Target, an Lrp/AsnC family transcriptional regulator from Tateyamaria sp.: MSTCVFIQIRCRPGTTYKVAEEITLREIHSELYSTSGAYDLLMKLYVPADQDVGKFINEHLLDIDGIERSMTTMTFKVF

Starting nanobody, numbered sequentially as shown: QVQLVESGGGLVQAGGSLRLSCAASGSNFIIELMGWYRQAPGKQRELVAVIFSSGRIKYADSVEGRSTISSDNAKNTVYLQLSSLKPEDTAVYYCNANGRDGPLSLEVFRYWGQGTQVTVSS

Structure prediction before any mutation:
Amino acid sequence: MSTCVFIQIRCRPGTTYKVAEEITLREIHSELYSTSGAYDLLMKLYVPADQDVGKFINEHLLDIDGIERSMTTMTFKVF
Amino acid sequence: QVQLVESGGGLVQAGGSLRLSCAASGSNFIIELMGWYRQAPGKQRELVAVIFSSGRIKYADSVEGRSTISSDNAKNTVYLQLSSLKPEDTAVYYCNANGRDGPLSLEVFRYWGQGTQVTVSS
């Protein structure tokens, strides 16, 4: 069983498309959208059940240079 | 909040070595990763080396075999040993730390040092 999480990502000005391209190359997301508001990208991903969610995100996402801030939202139930 | 203090940059001849250091300080800050990025004139900033809180290390291909990242966890300090330096390594090197403002925070922020110039002459 996998954990579904959403991550809102704020990017350094001018880097949003480059960040999105890198996420795509890493093949870690199920969906990735550009968004308005305080964040620039919204990512949906599934974390394997045998993995720590925080560690998985840290090691697959945080070294991407254009990411300035991220916010993870855990989910509990799909309707 | 986090403050990053860098040192160790300078001018060196090709084939030489430098050791960069960076200390992180701040209260209620949980470090998820520390490391080094660099930006050469006219180029985008690129990863050099990072060490995650798990102890996992990642190097850029361009410096693998010529660089070693290490940490002193007691001091929240990371070091980057650069050797066999080439003129292409000339850049401003930035210390980076990513972390949370406390153990209950769901947000991860990226912090940067002021940068230190490394110049490799031929």

The structures and binding outcomes described below were all computed, and none has been measured.

## Trial 1: Leu33Ala, Val50Ala, Lys58Leu and Arg110Met

Within the binder, the combined Leu33Ala, Val50Ala, Lys58Leu and Arg110Met change was predicted to decrease its affinity for the target by a large margin, so the starting nanobody remained the running best. In that design, Leu33 in CDR1 packed on the target's Asp63, while Val50 in CDR2 only grazed it. Lys58, also in CDR2, formed a salt bridge with Asp63, although it lay near the like-charged Arg26. Arg110 in CDR3 hydrogen-bonded through its side chain to the backbone of Leu62, Ile64 and Ile67. The variant gave no reliable model of the complex, so its contacts could not be compared. The loss of two positive charges beside an acidic loop probably contributed, but the four mutations were not separated.

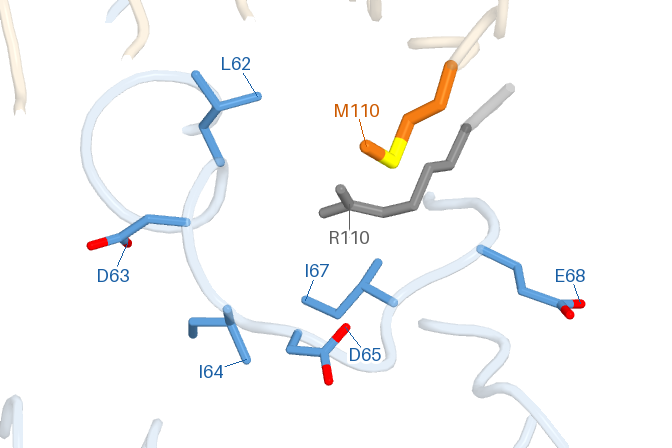
Close-up of Arg110Met, with the old side chain in gray, the new one in orange and target residues Leu62, Asp63, Ile64, Asp65, Ile67 and Glu68 in blue. These views use one predicted model apiece and draw its polar contacts as dashes; the text goes by what most predictions agree on, which may be fewer bonds.

## Trial 2: Glu32Leu and Val108Lys

When introduced together into this binder, Glu32Leu and Val108Lys were predicted to impair binding to the target severely, and neither was kept. Glu32 in CDR1 had hydrogen-bonded to and packed on Asn58, in a helix of the target. Val108 in CDR3 had packed on Leu62, while its backbone paired with that of Ser70 in a target strand. The variant again yielded no trustworthy interface. A likely reason is polarity: leucine cannot replace glutamate's hydrogen bond, and lysine brings a charge to a spot where valine met a hydrophobic residue.

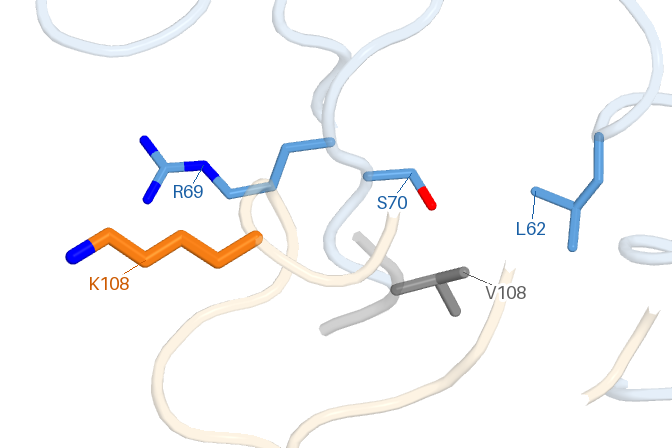
Close-up of Val108Lys, laid onto the earlier design's pose, with target residues Leu62, Arg69 and Ser70.

## Trial 3: Phe52Tyr and Leu106Gln

The engagement of the Phe52Tyr, Leu106Gln variant with the target likely intensified, and it became the running best. Phe52 in CDR2 had packed on Asn58 and Glu59 of the target. Tyr52 kept that packing and added side-chain hydrogen bonds to Asp63 and to the backbone of Glu59. In CDR3, Gln106 still packed on Met71, as Leu106 had, and now bonded to Thr72 through both its backbone and its side chain. The predicted gain probably reflects this added polar bonding without loss of packing, though the two mutations cannot be credited separately.

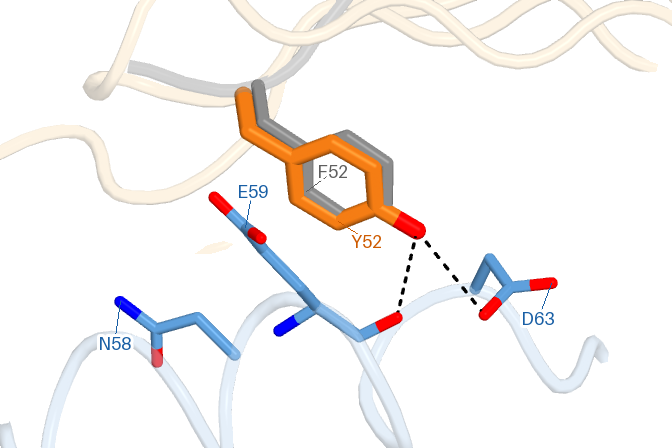
Close-up of Phe52Tyr, with target residues Asn58, Glu59 and Asp63.

## Trial 4: Asn28Ser and Gln106Pro

Our calculations indicated that Asn28Ser and Gln106Pro together disfavored complex formation with the target, by a plain but not large margin. The running best therefore kept Asn28 and Gln106. Residue 28, in CDR1, had no steady contact with the target before or after the mutation. Pro106 still packed on Met71 and kept the backbone pairing with Thr72, but the side-chain hydrogen bond to Thr72 disappeared. Elsewhere, Leu47 lost its packing on Asp63 and Trp112 its packing on Asp65, while Arg110 gained a bond to the backbone of Asp65. Proline's side chain cannot hydrogen-bond, which may explain part of the predicted loss.

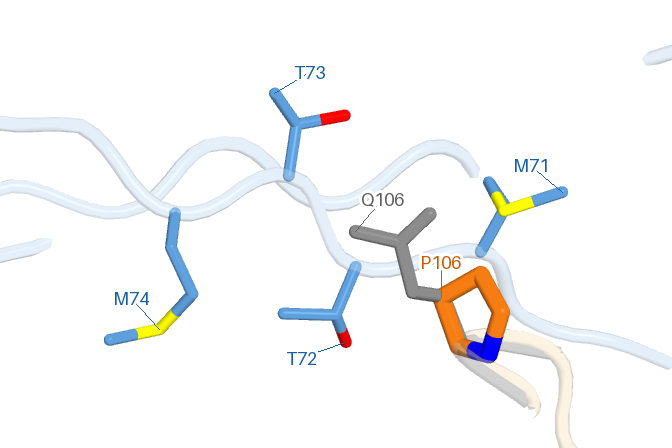
Close-up of Gln106Pro, with target residues Met71, Thr72, Thr73 and Met74.

## Trial 5: Asn98Arg and Phe109Asn

Within the binder, the paired Asn98Arg and Phe109Asn change was predicted to decrease its affinity for the target greatly, and it was set aside. Both residues lie in CDR3. Asn98 had made one side-chain hydrogen bond, to the backbone of Leu62. Arg98 reached the backbone of Leu62, Ile64 and Ile67 and packed on Leu62 and Ile67. Asn109 exchanged Phe109's packing on Arg69 for a hydrogen bond. Meanwhile, Tyr37 lost its bond to the backbone of Asp63, Gln44 its bond to Lys18, and Leu47 its packing on Asp63. The larger, charged Arg98 may have disturbed these neighbors, so its new bonds did not amount to a better predicted interface.

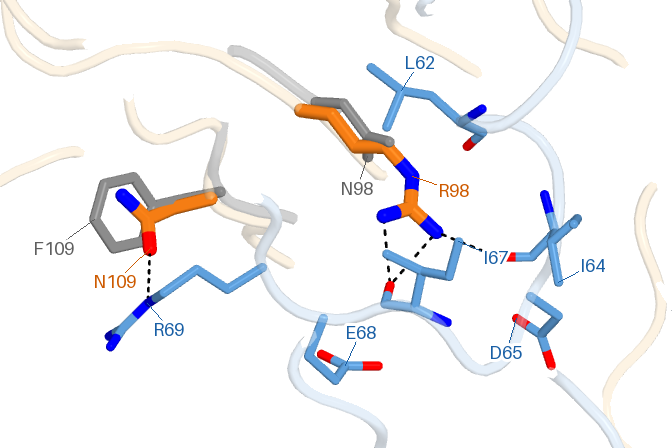
Close-up of Asn98Arg and Phe109Asn, with target residues Leu62, Ile64, Asp65, Ile67, Glu68 and Arg69.

## Trial 6: Leu33Phe and Gln106Asn

When introduced into this binder, Leu33Phe and Gln106Asn together were predicted to improve binding to the target, and both were carried forward in a new running best. Leu33 had packed on Leu62 and Asp63; Phe33 covered both and also reached Asn58. Asn106 kept both hydrogen bonds to Thr72 but no longer packed on Met71. Arg110 gained a bond to the backbone of Asp63 and packed on that residue, while its packing on Asp65 was lost, as was that of Trp112. Asn98 also lost its bond to Leu62. The broader aromatic surface at position 33 is a plausible source of the gain, but the pair was not separated.

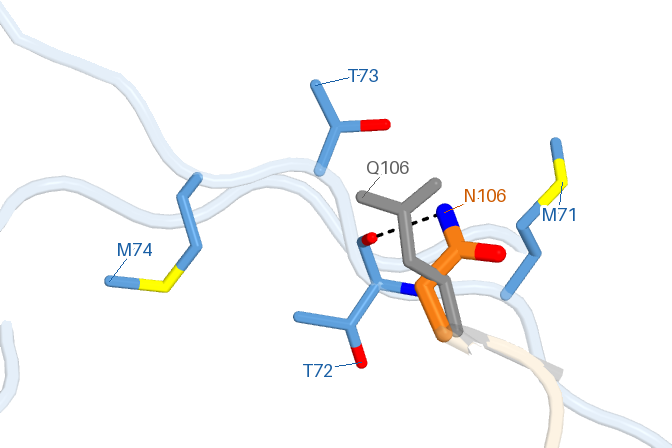
Close-up of Gln106Asn, with target residues Met71, Thr72, Thr73 and Met74.

## Trial 7: Phe33Tyr and Arg110Leu

The engagement of the Phe33Tyr, Arg110Leu variant with the target likely faded, and by a large margin, leaving the running best unchanged. Tyr33 gained a side-chain hydrogen bond to the backbone of Leu62 but gave up the packing on Asn58. Leu110 packed on Leu62, Ile67 and Glu68 and kept the backbone pairing with Glu68. It lost all four of arginine's side-chain bonds, to the backbone of Leu62, Asp63, Ile64 and Ile67. Leucine has no polar group with which to replace them, and this probably weighed heavily in the prediction.

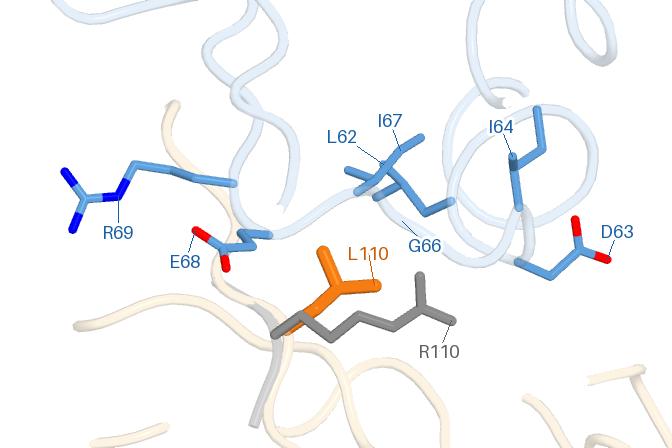
Close-up of Arg110Leu, with target residues Leu62, Asp63, Ile64, Gly66, Ile67, Glu68 and Arg69.

## Trial 8: Glu107Ser and Arg110Phe

Our calculations indicated that Glu107Ser and Arg110Phe together strongly disfavored complex formation with the target, and neither was adopted. Glu107 in CDR3 had formed a salt bridge with Arg69, hydrogen-bonded to Tyr39 and packed on Met71. Arg110 had held the loop from Leu62 to Ile67 through its four side-chain bonds. No dependable model of the variant emerged, so the new side chains could not be placed. Both mutations removed a charge that had been making polar contacts, which is the likeliest reason for the predicted loss.

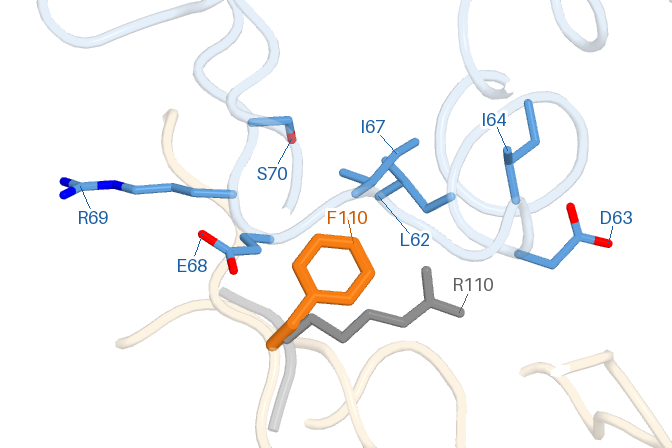
Close-up of Arg110Phe, with target residues Leu62, Asp63, Ile64, Ile67, Glu68, Arg69 and Ser70.

## Trial 9: Val108Ile and Phe109Tyr

Within the binder, the paired Val108Ile and Phe109Tyr change was predicted to leave its affinity for the target about the same, and the running best was retained. Ile108 packed on Leu62 and paired with the backbone of Ser70, just as Val108 had. Tyr109 kept Phe109's packing on Arg69 and added a hydrogen bond to it, while Glu32 lost its packing on Asn58. Both mutations preserved the general character of the side chain, which fits the small predicted effect.

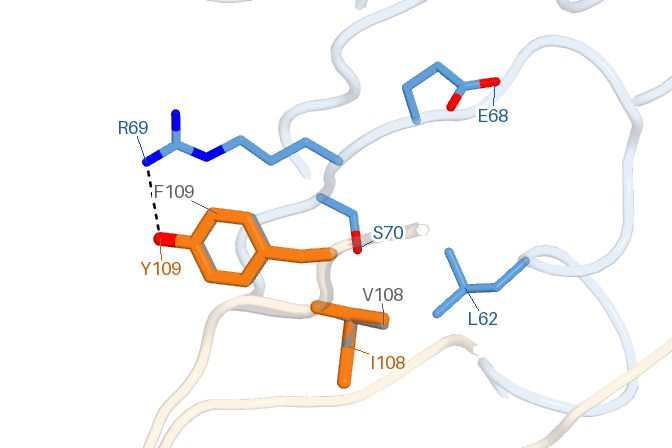
Close-up of Val108Ile and Phe109Tyr, with target residues Leu62, Glu68, Arg69 and Ser70.

## Trial 10: Phe33Leu and Asp101Glu

When introduced into this binder, Phe33Leu and Asp101Glu together were predicted to impair binding to the target, a plain loss that left Phe33 and Asp101 in place. Leu33 still packed on Leu62 and Asp63 but no longer touched Asn58. Residue 101, in CDR3, had no steady target contact in either form. Arg110 lost its bond to the backbone of Asp63 and its packing there, whereas Asn98 regained a bond to Leu62 and Glu107 packed on Arg69. The smaller, non-aromatic side chain at position 33 probably accounts for some of the predicted loss.

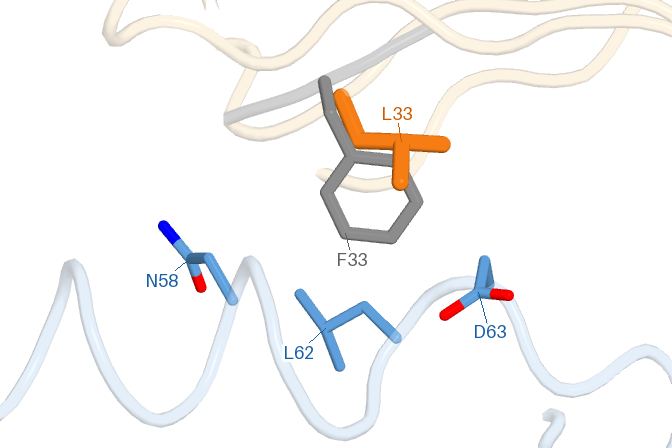
Close-up of Phe33Leu, with target residues Asn58, Leu62 and Asp63.

## Trial 11: Tyr52Trp, Asn106His, Glu107Trp and Arg110His

The engagement of the Tyr52Trp, Asn106His, Glu107Trp, Arg110His variant with the target likely faded sharply, and the running best stood. The mutations fell on four residues that were all in contact: Tyr52 with Asn58, Glu59 and Asp63; Asn106 with Thr72; Glu107 with Tyr39, Arg69 and Met71; and Arg110 with the loop from Leu62 to Ile67 and with Glu68. The calculation did not settle on a credible complex. Tryptophan cannot form Glu107's salt bridge with Arg69, which may have contributed, but the share of each mutation is unknown.

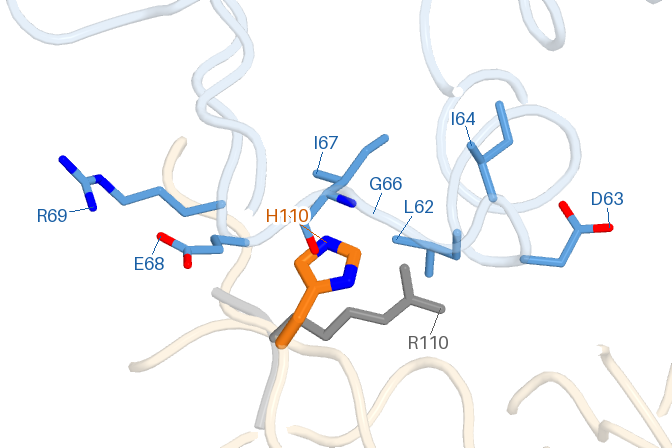
Close-up of Arg110His, with target residues Leu62, Asp63, Ile64, Gly66, Ile67, Glu68 and Arg69.

## Trial 12: Phe33Leu, Ile57Lys, Val108Ile and Phe109Tyr

Our calculations indicated that Phe33Leu, Ile57Lys, Val108Ile and Phe109Tyr together strongly disfavored complex formation with the target, and none was kept. Leu33 again lost the packing on Asn58. Residue 57, in CDR2, had no steady contact in either form, and positions 108 and 109 behaved as in Trial 9. Tyr52 lost its bond to Asp63, Arg110 its bond to the backbone of that residue, and Arg45 its packing on Asp65. Since the 108 and 109 pair had been nearly neutral, suspicion falls on Phe33Leu, Ile57Lys or the combination. The contacts do not fully explain so large a predicted loss.

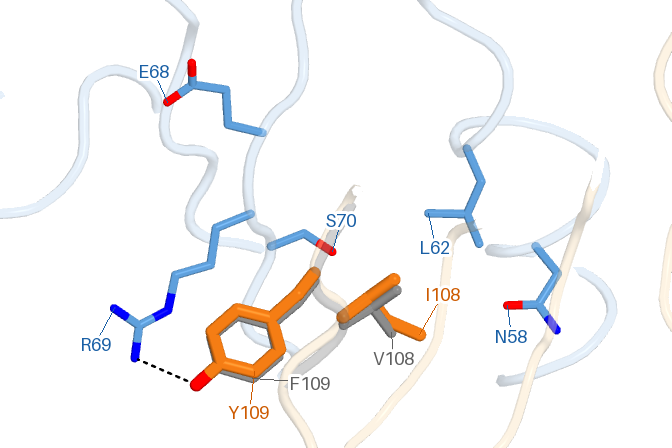
Close-up of Val108Ile and Phe109Tyr, with target residues Asn58, Leu62, Glu68, Arg69 and Ser70.

## Trial 13: Phe33Leu, Tyr52Gln, Asn106Ser and Val108Leu

Within the binder, the combined Phe33Leu, Tyr52Gln, Asn106Ser and Val108Leu change was predicted to decrease its affinity for the target by a large margin, and the running best was unchanged. Phe33 and Tyr52 had both packed on Asn58, Asn106 had bonded to Thr72, and Val108 had packed on Leu62. No convincing model of the variant was obtained. Two aromatic side chains were lost at once from the area around Asn58, a plausible cause, although the other two mutations cannot be excluded.

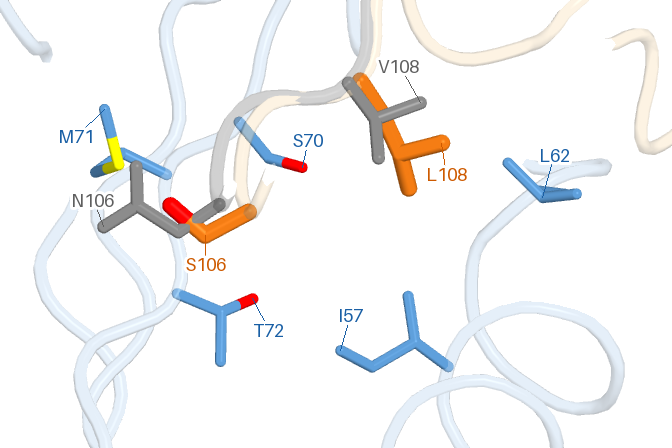
Close-up of Val108Leu and Asn106Ser, with target residues Ile57, Leu62, Ser70, Met71 and Thr72.

## Trial 14: Glu32Asn, Phe33Leu, Gly102Asn and Phe109Tyr

When introduced into this binder, Glu32Asn, Phe33Leu, Gly102Asn and Phe109Tyr together were predicted to impair binding to the target severely, and all four were dropped. Asn32 still packed on the target's Asn58, but now hydrogen-bonded to it through its own backbone rather than its side chain. Leu33 packed only on Leu62. Residue 102, in CDR3, had no steady contact before or after, and Tyr109 packed on Arg69 as Phe109 had. Arg110 lost its bond to the backbone of Asp63. The smaller side chain at position 33 and the loss of glutamate's charge at position 32 may both have mattered.

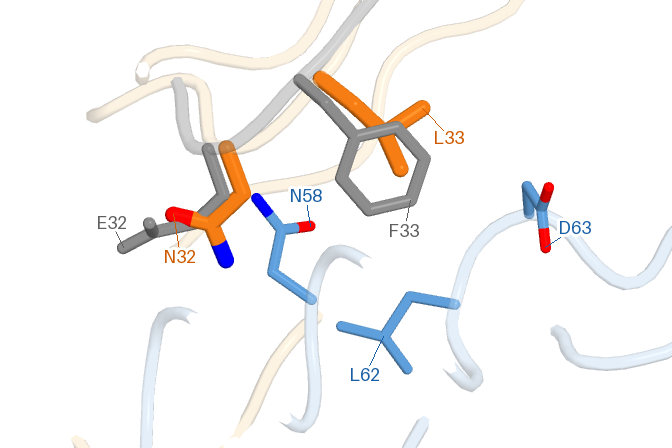
Close-up of Phe33Leu and Glu32Asn, with target residues Asn58, Leu62 and Asp63.

## Trial 15: Gly99Thr, Leu104Asn, Asn106Pro and Phe109Ile

The engagement of the Gly99Thr, Leu104Asn, Asn106Pro, Phe109Ile variant with the target likely intensified, and all four CDR3 mutations entered a new running best. Residues 99 and 104 made no steady target contact in either form. Pro106 lost Asn106's side-chain bond to Thr72 but kept the backbone pairing and packed on Met71. Ile109 packed on Arg69 as Phe109 had, and Glu107 now packed there too. The hydrophobic contact with Met71 may have helped. Even so, proline at position 106 had also appeared in the weaker variant of Trial 4, and the contacts do not show which mutation produced the predicted gain.

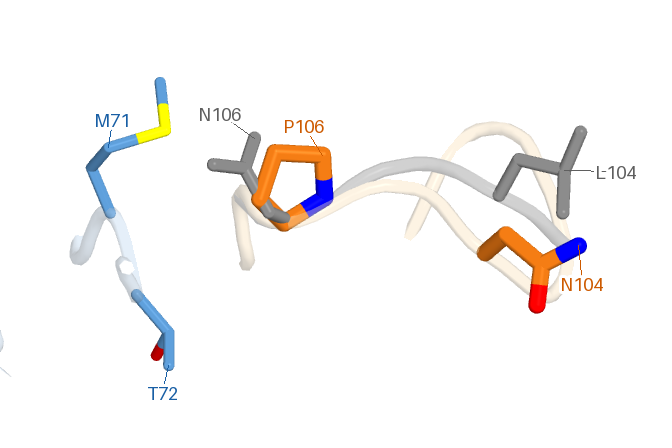
Close-up of Asn106Pro and Leu104Asn, with target residues Met71 and Thr72.

## Trial 16: Pro106Leu and Ile109Tyr

Our calculations indicated that Pro106Leu and Ile109Tyr together disfavored complex formation with the target, a plain loss, and the running best kept Pro106 and Ile109. Leu106 retained the backbone pairing with Thr72 but no longer packed on Met71. Tyr109 packed on Arg69 and added a hydrogen bond to it, while Glu107 lost its own packing there. Asn98 regained its bond to the backbone of Leu62. The lost hydrophobic contact with Met71 is a possible reason, and the new polar bonds evidently did not compensate in the prediction.

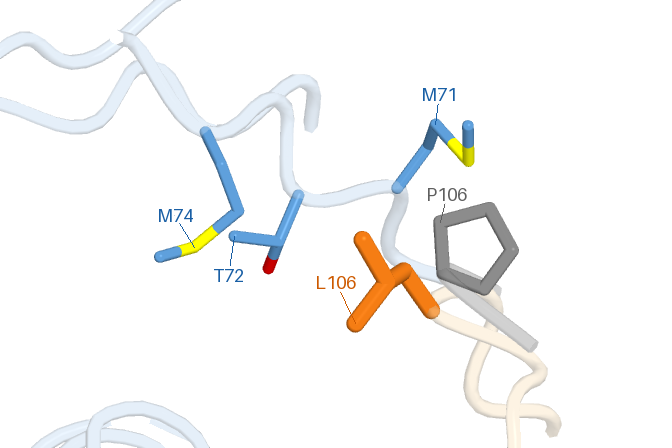
Close-up of Pro106Leu, with target residues Met71, Thr72 and Met74.

## Trial 17: Val50Ile and Pro106Leu

Within the binder, the paired Val50Ile and Pro106Leu change was predicted to decrease its affinity for the target plainly, and neither mutation was kept. Ile50 packed on Asp63, which Val50 had only grazed. Leu106 again lost Met71, this time packing on Thr72 while keeping the backbone pairing. Arg45 lost its packing on Asp65, Leu47 on Asp63 and Ser54 on Lys55. The larger isoleucine may have shifted these neighbors. Pro106Leu had now been part of two weaker variants, though never alone.

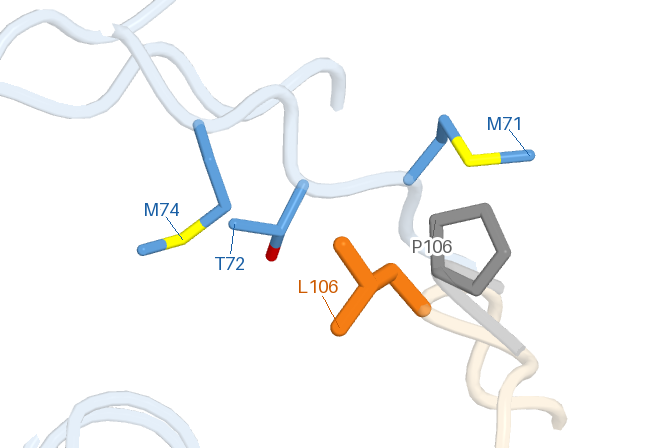
Close-up of Pro106Leu, with target residues Met71, Thr72 and Met74.

## Trial 18: Val108Ile and Arg110Tyr

When introduced into this binder, Val108Ile and Arg110Tyr together were predicted to impair binding to the target severely, and the running best was retained. Ile108 reproduced the contacts of Val108. Tyr110 packed on Leu62, Ile67, Glu68 and Arg69 and kept the backbone pairing with Glu68, but only one of arginine's four side-chain bonds survived, that to the backbone of Leu62. Phe33 also lost its packing on Asn58, and Trp112 its bond to Glu68. Tyrosine's single hydroxyl group probably could not match arginine's several polar contacts.

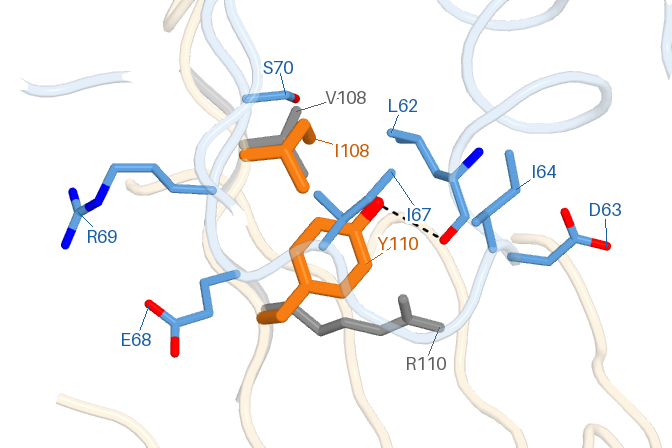
Close-up of Arg110Tyr and Val108Ile, with target residues Leu62, Asp63, Ile64, Ile67, Glu68, Arg69 and Ser70.

## Trial 19: Glu32Ser and Ile109Tyr

The engagement of the Glu32Ser, Ile109Tyr variant with the target likely faded, again by a large margin, and neither mutation was adopted. Ser32 only brushed Asn58, where Glu32 had packed and hydrogen-bonded. Tyr109 packed on and bonded to Arg69, while Glu107 lost its packing there. Ile109Tyr had also been present in the milder loss of Trial 16, so the short, uncharged serine may be responsible for much of the predicted damage here, although it was not tested alone.

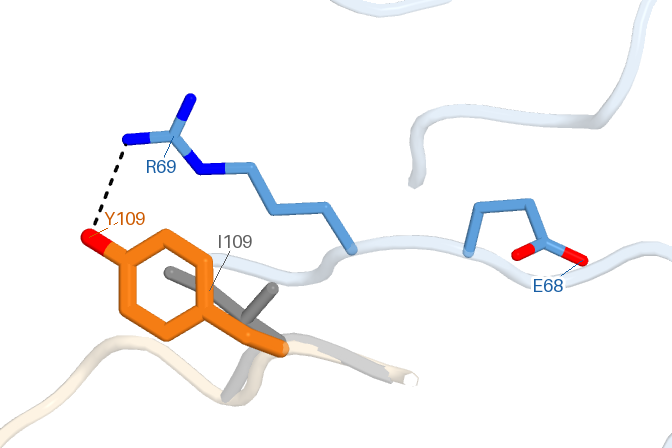
Close-up of Ile109Tyr, with target residues Glu68 and Arg69.

## The final design

The overall best was the variant from Trial 15, which differed from the starting nanobody by Leu33Phe, Phe52Tyr, Gly99Thr, Leu104Asn, Leu106Pro and Phe109Ile. It was predicted to bind far better than the start, with a confidently modelled interface, though whether it binds in reality is unknown.

Final nanobody: QVQLVESGGGLVQAGGSLRLSCAASGSNFIIEFMGWYRQAPGKQRELVAVIYSSGRIKYADSVEGRSTISSDNAKNTVYLQLSSLKPEDTAVYYCNANTRDGPNSPEVIRYWGQGTQVTVSS

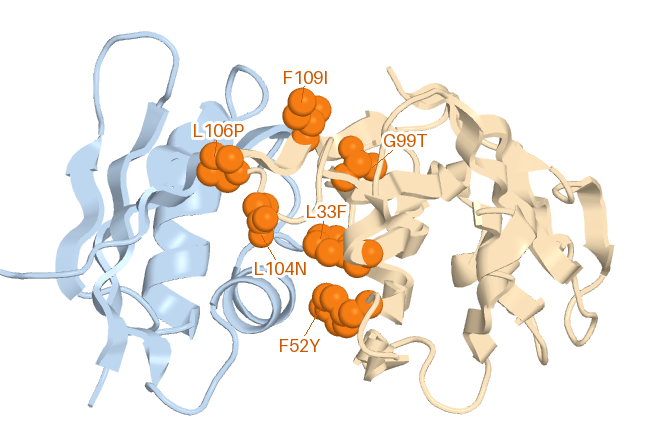
The whole final complex, with the target in pale blue, the binder in pale orange and the side chains that differ from the start as orange spheres.

## What this target wants from a binder

The predictions favored a binder that surrounds the acidic loop from Leu62 to Ile67 and pairs with the neighboring strand. Position 110 gave the most consistent signal. Arginine there bonded to several backbone groups of the loop, and every variant that replaced it, with methionine, leucine, phenylalanine, histidine or tyrosine, was predicted to be far worse, though always alongside other mutations. Glutamate at position 107, facing Arg69 and Tyr39, and at position 32, facing Asn58, had similar support: no variant that lost either was favored. Lys58 and Arg45 formed salt bridges with Asp63 and Asp65, and Lys58 was replaced only once, in a variant predicted to be far worse.

Around Asn58 and Asp63, the predictions favored aromatic side chains: phenylalanine at position 33, and at position 52 a tyrosine, which combines packing with hydrogen bonding. Position 108 suited a compact hydrophobic residue. Valine was retained and isoleucine was nearly neutral in one pair, whereas lysine and leucine appeared only in much weaker variants.

Positions 106 and 109 call for more caution. The final design carried proline and isoleucine there, packing on Met71 and Arg69, but proline was also present in a weaker variant, and tyrosine at position 109 ranged from nearly neutral to part of large losses. What the predictions most clearly advise against is removing the charged residues that face this loop and strand. They also warn against judging a mutation by its new contacts alone, since several variants gained hydrogen bonds and were still predicted to bind less well.